Engineer: The target is Mini-ribonuclease 3 from Bacillota, and the binder is a nanobody, numbered sequentially along its chain.

Target: MDTLLKAPCPDMRRMSALDLAFVGDGVYDLLAREYLLQEGPSPVKKLHVRKTALVCCKAQSRALAGLWEGLSQEEREIALRGRNAHVGHVPKNADIADYHGATALEALFGWLYLIGDIDRARELFLLAVEVLG

Starting binder: EVQLVESGGGLVKPGGSLRLSCAASGFTGTLDRMAWFRQAPGKEREFVSAIYNNGYLVYVDSVKGRFTISRDNAKNSLYLQMNSLRAEDTAVYYCAARIKPKEDEEPKGYWGQGTLVTVSS

A model of the two together, with the target as the first chain:
């Protein structure tokens, strides 16, 4: 499957873990928004609150922990690159461990998207929601 | 009143099979995503498998290839075919679903009371 812009696959060797997390933040956010709309009509204010509960650092870090045993070796390596990435500043309201866990999950989703494995990204997202549940 | 009732649990030897069922009733709204969870003695409840209205299936990795989830929308029923059972599959299995009790109400999560599966030699 292709990326949304159908651009040539980036040179993954030149992609930093933070580059991957940059993309993965958008991918995971989009999946969360689509997921919430499938439950039927809801006030936009409630959708924002529920989306934040799914994509905040704490939720993403917990989701990654619940997914871990089902990840392939390659997927774990990508997530660890995200977890171990050096960040200059952690958001004021975030626990450092949660921020690193969230960055790991986002790097994984960014990588899956950029290599075109949309089916796996969908599978892991739905599993993430279920393990949080 | 919304109810989820599980059945089909029992004692089975390793390598055996069981088929779990869950019937949903007591609502006039929409039956949405349905799922199986399980709780082993002394452990937290864990996700096993889900089936969504759009047909997507999700399985925790430890049961992939051994368990098959399915639903019958006409009967509002959920099934779990469990093959190649192992001792670590021993748990109380819970049916869970998101249901609109009435069409104009928000969907809510509901749980069954559970059915015991014991896998032992």
């Amino acid at each position: 499957m292709d990326t949304l812009l159908k651009a040539p696959c980036p040179d993954m060797r030149r992609m930093s873990a933070l580059d991957l997390a940059f993309v993965g933040d958008g991918v995971y956010d989009l999946l969360a928004r689509e997921y919430l709309l499938q439950e039927g009509p809801s006030p936009v204010k409630k959708l924002h609150v529920r989306k934040t509960a799914l994509v905040c650092c704490k939720a993403q870090s917990r989701a990654l922990a619940g997914l871990w045993e089902g990840l392939s070796q390659e997927e774990r390596e990508i997530a660890l690159r995200g977890r171990n990435a050096h960040v200059g500043h952690v958001p004021k309201n975030a626990d450092i461990a949660d921020y690193h866990g969230a960055t790991a999950l986002e790097a994984l989703f960014g990588w899956l998207y950029l290599i075109g494995d949309i089916d796996r990204a969908r599978e892991l997202f739905l599993l993430a929601v279920e393990v949080l549940g | 009143e919304v109810q989820l009732v599980e059945s089909g649990g029992g004692l089975v030897k390793p390598g055996g099979s069981l088929r779990l069922s869950c019937a949903a009733s007591g609502f006039t709204g929409t039956l949405d995503r349905m799922a199986w969870f399980r709780q082993a003695p002394g452990k937290e409840r864990e996700f096993v498998s889900a089936i969504y209205n759009n047909g997507y299936l999700v399985y925790v990795d430890s049961v992939k290839g051994r368990f098959t989830i399915s639903r019958d929308n006409a009967k509002n029923s959920l099934y779990l075919q469990m093959n190649s059972l192992r001792a670590e599959d021993t748990a109380v299995y819970y049916c869970a679903a998101r249901i609109k009790p009435k069409e104009d109400e928000e969907p809510k999560g509901y749980w069954g009371q559970g059915t015991l599966v014991t896998v032992s030699s």

Analyst: Every structure and outcome here reflects a computed view of the interface, rather than a laboratory measurement.

Engineer: The first step is R33Y, in the binder's CDR1. Does it leave binding intact?

Analyst: No, it is predicted to impair binding severely. In the parent, meaning the best design so far, Arg33 forms a salt bridge with the target's Glu130. Tyrosine has no positive charge to offer that carboxylate, and the variant has no reliable modelled pose. Losing the charge pair is the likely cause.

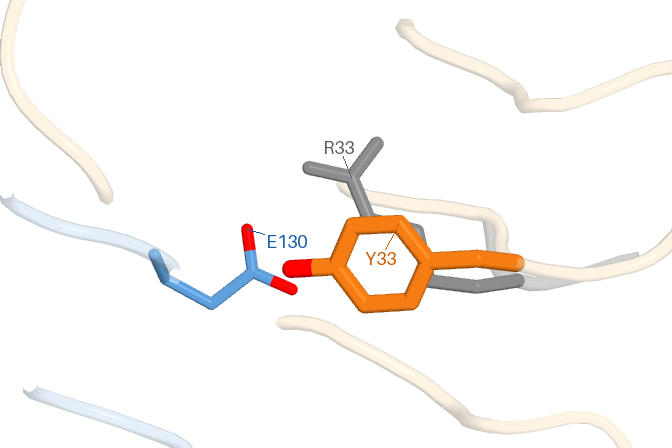
R33Y overlaid on the parent's pose near target Glu130, with the old side chain gray, the new one orange and target residues blue. The close-ups each come from a single predicted structure, whose polar contacts are dashed; the description keeps to bonds found in a majority of the models.

Engineer: What does Y52K, in CDR2, do to the interaction?

Analyst: It loosens the predicted interaction. The binder's Tyr52 rests against the target's Tyr35 and Leu126 and hydrogen-bonds to Glu130. Lysine could in principle pair with that glutamate, but the binder's placement becomes uncertain. A flexible, charged chain seems a poor replacement for a ring that supplies both a flat surface and a hydroxyl.

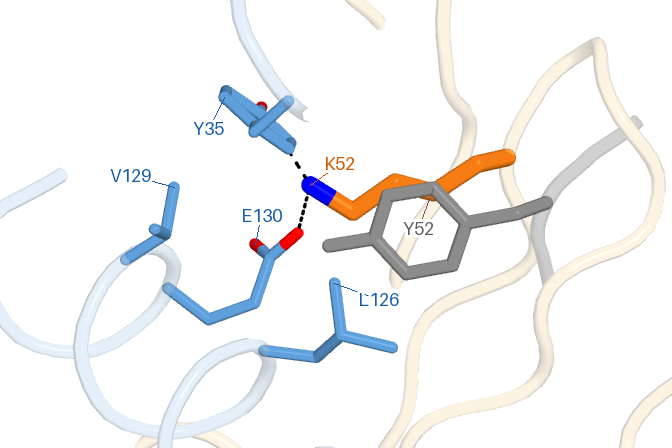
Y52K with target Tyr35, Leu126, Val129 and Glu130.

Engineer: Does R33Q strengthen binding?

Analyst: No, predicted binding gets much weaker. Glutamine can donate hydrogen bonds, but it is neutral and cannot reproduce the salt bridge to the target's Glu130. No dependable pose emerges. Together with the tyrosine result, this suggests that polarity alone is insufficient here, and that arginine's charge or reach matters.

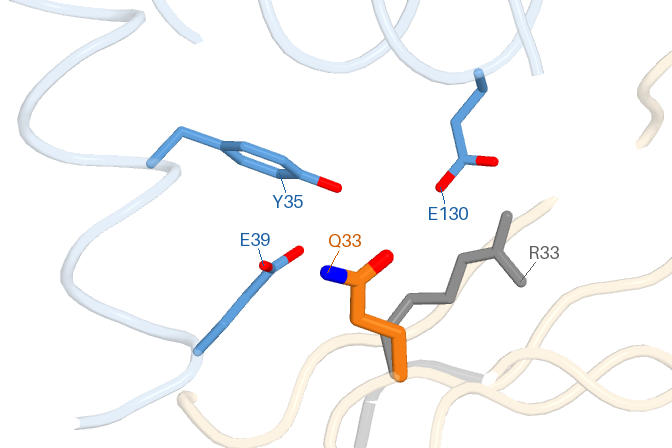
R33Q overlaid on the parent's pose, with target Tyr35, Glu39 and Glu130.

Engineer: Does Y52E make the binder stickier?

Analyst: No, it is expected to be less sticky. The substitution removes the ring that meets the target's Tyr35 and Leu126, and replaces the hydrogen-bond donor to Glu130 with a negative charge. Repulsion may contribute, though the new contacts are uncertain. Since lysine also does worse, the loss of tyrosine itself is the simpler explanation.

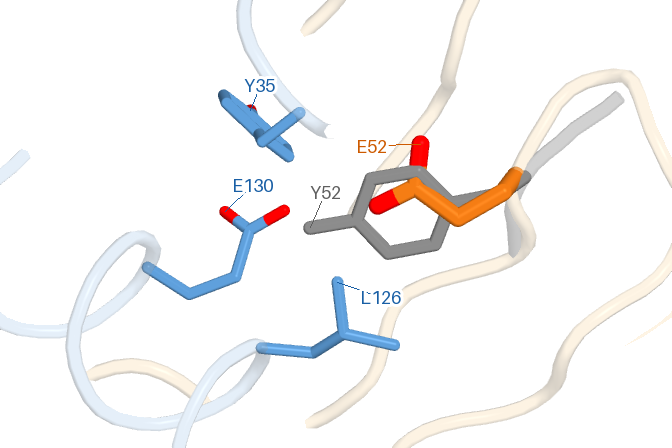
Y52E with target Tyr35, Leu126 and Glu130.

Engineer: Could you check whether A50L, in CDR2, gives the target a stronger partner than the parent?

Analyst: It gives a far weaker one, according to the prediction. The binder's Ala50 only grazes the target's Glu130, and with leucine the complex has no well-defined arrangement. The larger side chain may crowd the place where binder Arg33 and Tyr52 meet that glutamate. A light contact does not necessarily mean there is room to fill.

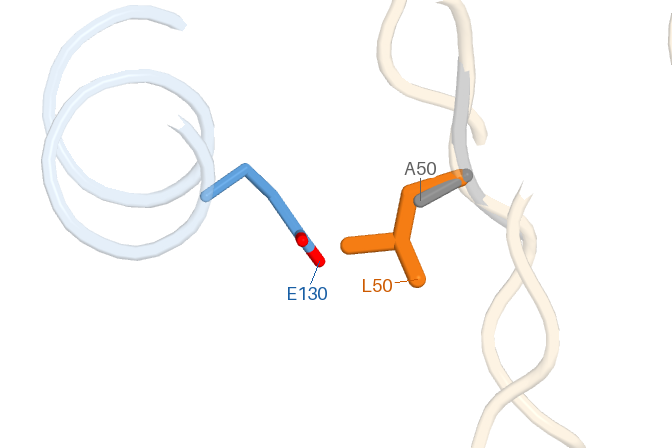
A50L overlaid on the parent's pose, with target Glu130.

Engineer: Does V58L, also in CDR2, make it bind better?

Analyst: Yes, predicted binding goes up greatly, and this variant becomes the parent. The binder's Val58 lies against Leu126 and Leu127 on a target helix. Leucine keeps both contacts and also reaches the target's Glu123, about one turn away. Its extra carbon probably lets it cover this largely nonpolar patch more fully. The binder's Tyr52 loses its contact with target Tyr35, so that contact appears dispensable.

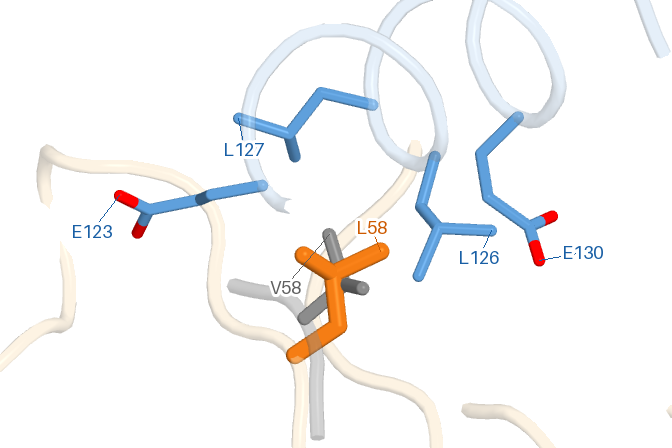
V58L with target Glu123, Leu126, Leu127 and Glu130.

Engineer: With Leu58 carried forward, does the neighbouring substitution Y59H leave binding intact?

Analyst: Yes, modelled binding is essentially untouched. Tyrosine and histidine at this CDR2 position both just brush the target's Leu127, so there is apparently little to gain or lose by exchanging the rings. The parent keeps Tyr59.

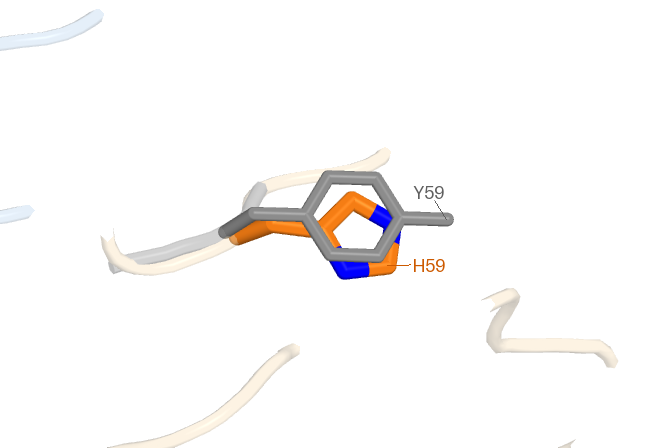
Y59H, with no target residue near enough to be drawn.

Engineer: What does K100H, in CDR3, do to the interaction?

Analyst: Nothing notable; the predicted interaction holds. The binder's Lys100 makes only glancing contact with the target's Glu39 and Gly40, where a helix gives way to a loop. Histidine settles more closely against Glu39, but that brings no evident benefit, and Lys100 stays.

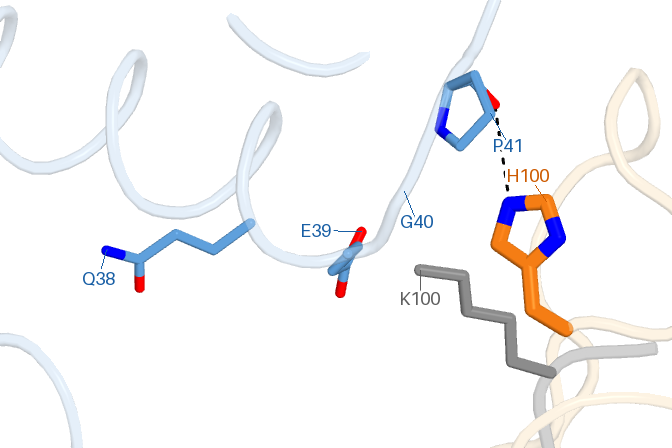
K100H with target Gln38, Glu39, Gly40 and Pro41.

Engineer: Does L58K strengthen binding?

Analyst: No, computed binding gets far weaker. The parent's Leu58 covers the target's Glu123, Leu126 and Leu127, whereas the lysine variant cannot be placed with confidence. Although Glu123 might seem an inviting partner for lysine, putting a charge against two leucines probably costs more than any pairing could return.

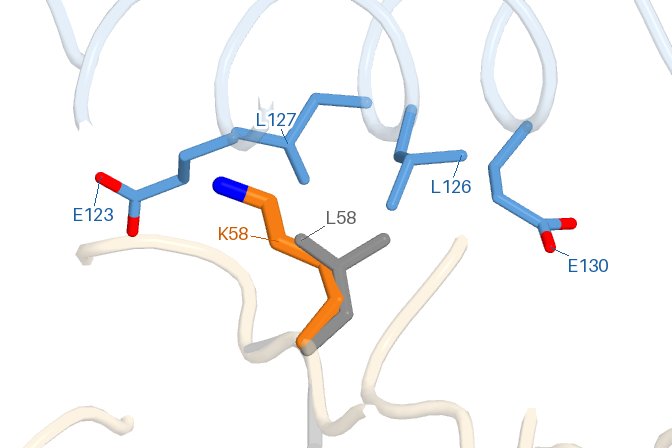
L58K overlaid on the parent's pose, with target Glu123, Leu126, Leu127 and Glu130.

Engineer: Does L58W make the binder stickier?

Analyst: No, it is predicted to be much less sticky. Tryptophan is hydrophobic, but no trustworthy pose replaces leucine's fit against the target's Glu123, Leu126 and Leu127. Its rigid double ring is plausibly too bulky for the space between the binder and the helix.

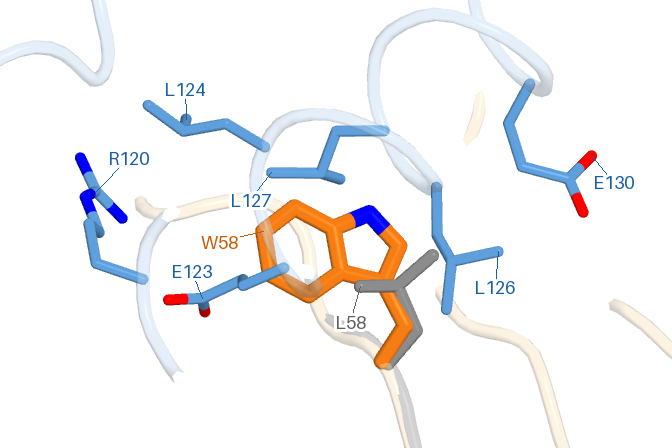
L58W overlaid on the parent's pose, with target Arg120, Glu123, Leu124, Leu126, Leu127 and Glu130.

Engineer: Could you check whether K100S gives the target a stronger partner than the parent?

Analyst: It gives an equivalent one in the prediction. In place of lysine's faint contacts with the target's Glu39 and Gly40, serine hydrogen-bonds to the Glu39 backbone. Such a bond may merely replace one with water. Lysine, histidine and serine all fare alike, which suggests a tolerant position, and the parent is unchanged.

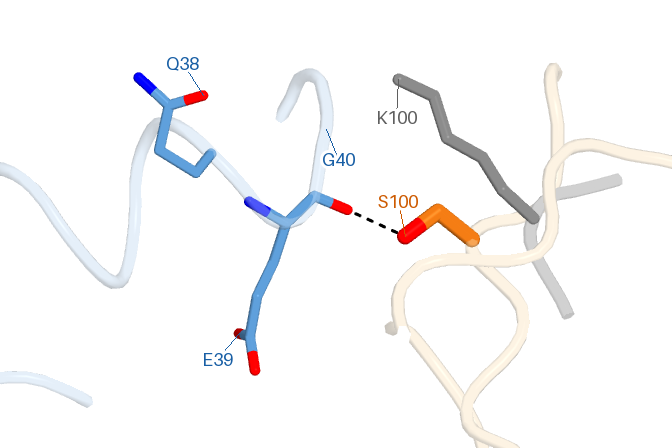
K100S with target Gln38, Glu39 and Gly40.

Engineer: Does Y52L make it bind better?

Analyst: No, it is predicted to bind far worse. Leucine preserves tyrosine's contact with the target's Leu126 but loses the hydrogen bond to Glu130. Elsewhere, binder Lys100 gains a hydrogen bond to the backbone of target Glu39, which does not compensate. With lysine, glutamate and leucine all falling short, position 52 seems to need tyrosine's combination of ring and hydroxyl, although these variants do not separate the two.

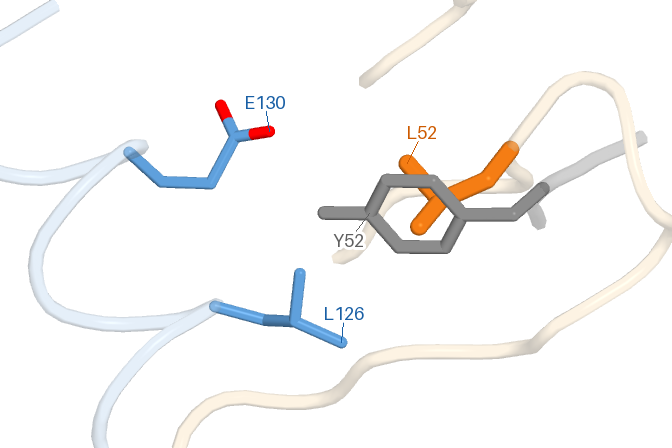
Y52L with target Leu126 and Glu130.

Engineer: Does L58M leave binding intact?

Analyst: No, it sharply impairs predicted binding. Methionine is nonpolar and close to leucine in size, yet the defined contacts with target Glu123, Leu126 and Leu127 give way to an uncertain pose. The contacts do not explain so large a drop. Leucine's branched shape may matter, since methionine is unbranched and more flexible.

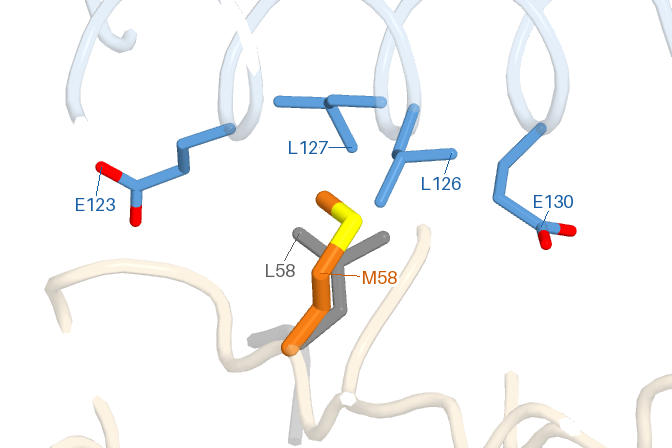
L58M with target Glu123, Leu126, Leu127 and Glu130.

Engineer: What does D32L, in CDR1, do to the interaction?

Analyst: It tightens the modelled interaction, so Leu32 joins Leu58 in the parent. The binder's Asp32 has no consistent target contact, while leucine leans against the target's Glu39. The binder's Lys100 also gains a close contact with target Gly40 and a hydrogen bond to the backbone of Pro41. The benefit could come from the added contact surface, from removing a negative charge near Glu39, or from better seating of CDR3. This step cannot tell those apart.

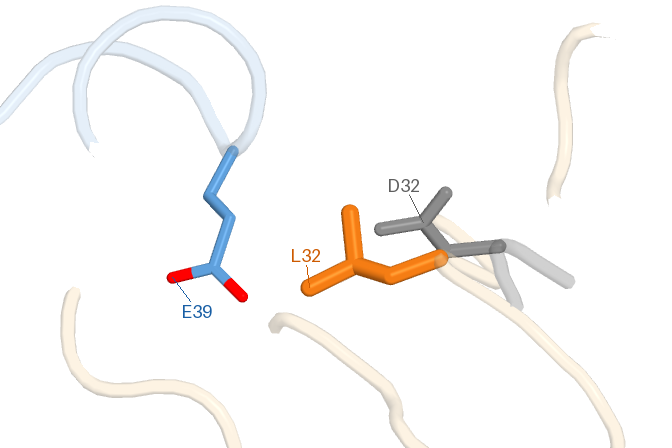
D32L with target Glu39.

Engineer: Does E105F, in CDR3, strengthen binding?

Analyst: No, predicted binding stays about the same. The binder's Glu105 has no stable partner on the target, and phenylalanine lies along the target's Pro41, Ser42 and Pro43. However, the salt bridge between binder Glu106 and target Lys46 disappears. The gain and loss may cancel, and the substitution is not carried forward.

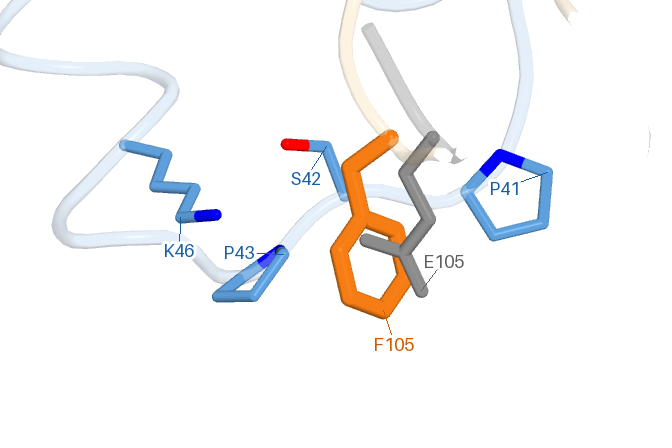
E105F with target Pro41, Ser42, Pro43 and Lys46.

Engineer: Which design ranks best overall?

Analyst: The one carrying D32L+V58L. It is predicted to bind far better than the starting design, and its interface is modelled with confidence.

Final binder: EVQLVESGGGLVKPGGSLRLSCAASGFTGTLLRMAWFRQAPGKEREFVSAIYNNGYLLYVDSVKGRFTISRDNAKNSLYLQMNSLRAEDTAVYYCAARIKPKEDEEPKGYWGQGTLVTVSS

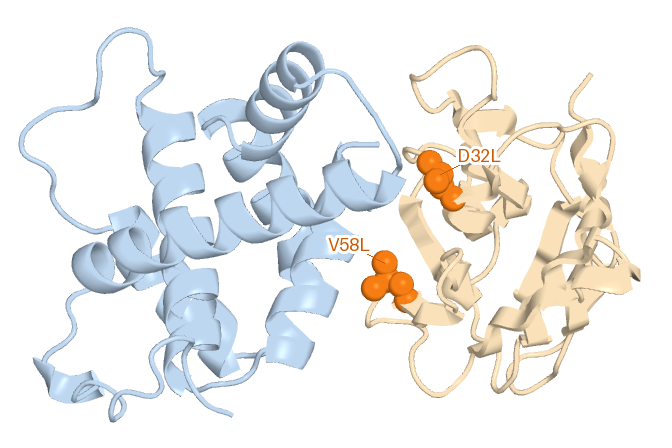
The whole final complex, with the target pale blue, the binder pale orange and the side chains changed by D32L+V58L as orange spheres.

Engineer: What does this target want from a binder?

Analyst: The predictions favor a close fit to the target helix bearing Glu123, Leu126, Leu127 and Glu130. At binder position 58 they prefer leucine: valine reaches less of the helix, and lysine, tryptophan and methionine all do much worse. Around the target's Glu130, they favor binder Arg33 for its salt bridge, Tyr52 for its hydrogen bond and ring contact, and the small Ala50 over a bulkier leucine. The binder's Phe47 and Tyr56 also lie against this helix, and its Asp61 and Lys64 pair with target Arg120 and Glu123 respectively, though no substitution tests those four.

Near the target's Glu39, which pairs with binder Arg98, the predictions favor nonpolar leucine over aspartate at binder position 32. Binder positions 59, 100 and 105 accept the substitutions tried without benefit, even where new contacts appear. The changes to avoid, as modelled, are removing the partners of target Glu130, adding bulk beside them, and putting charge or a differently shaped side chain in place of the binder's Leu58.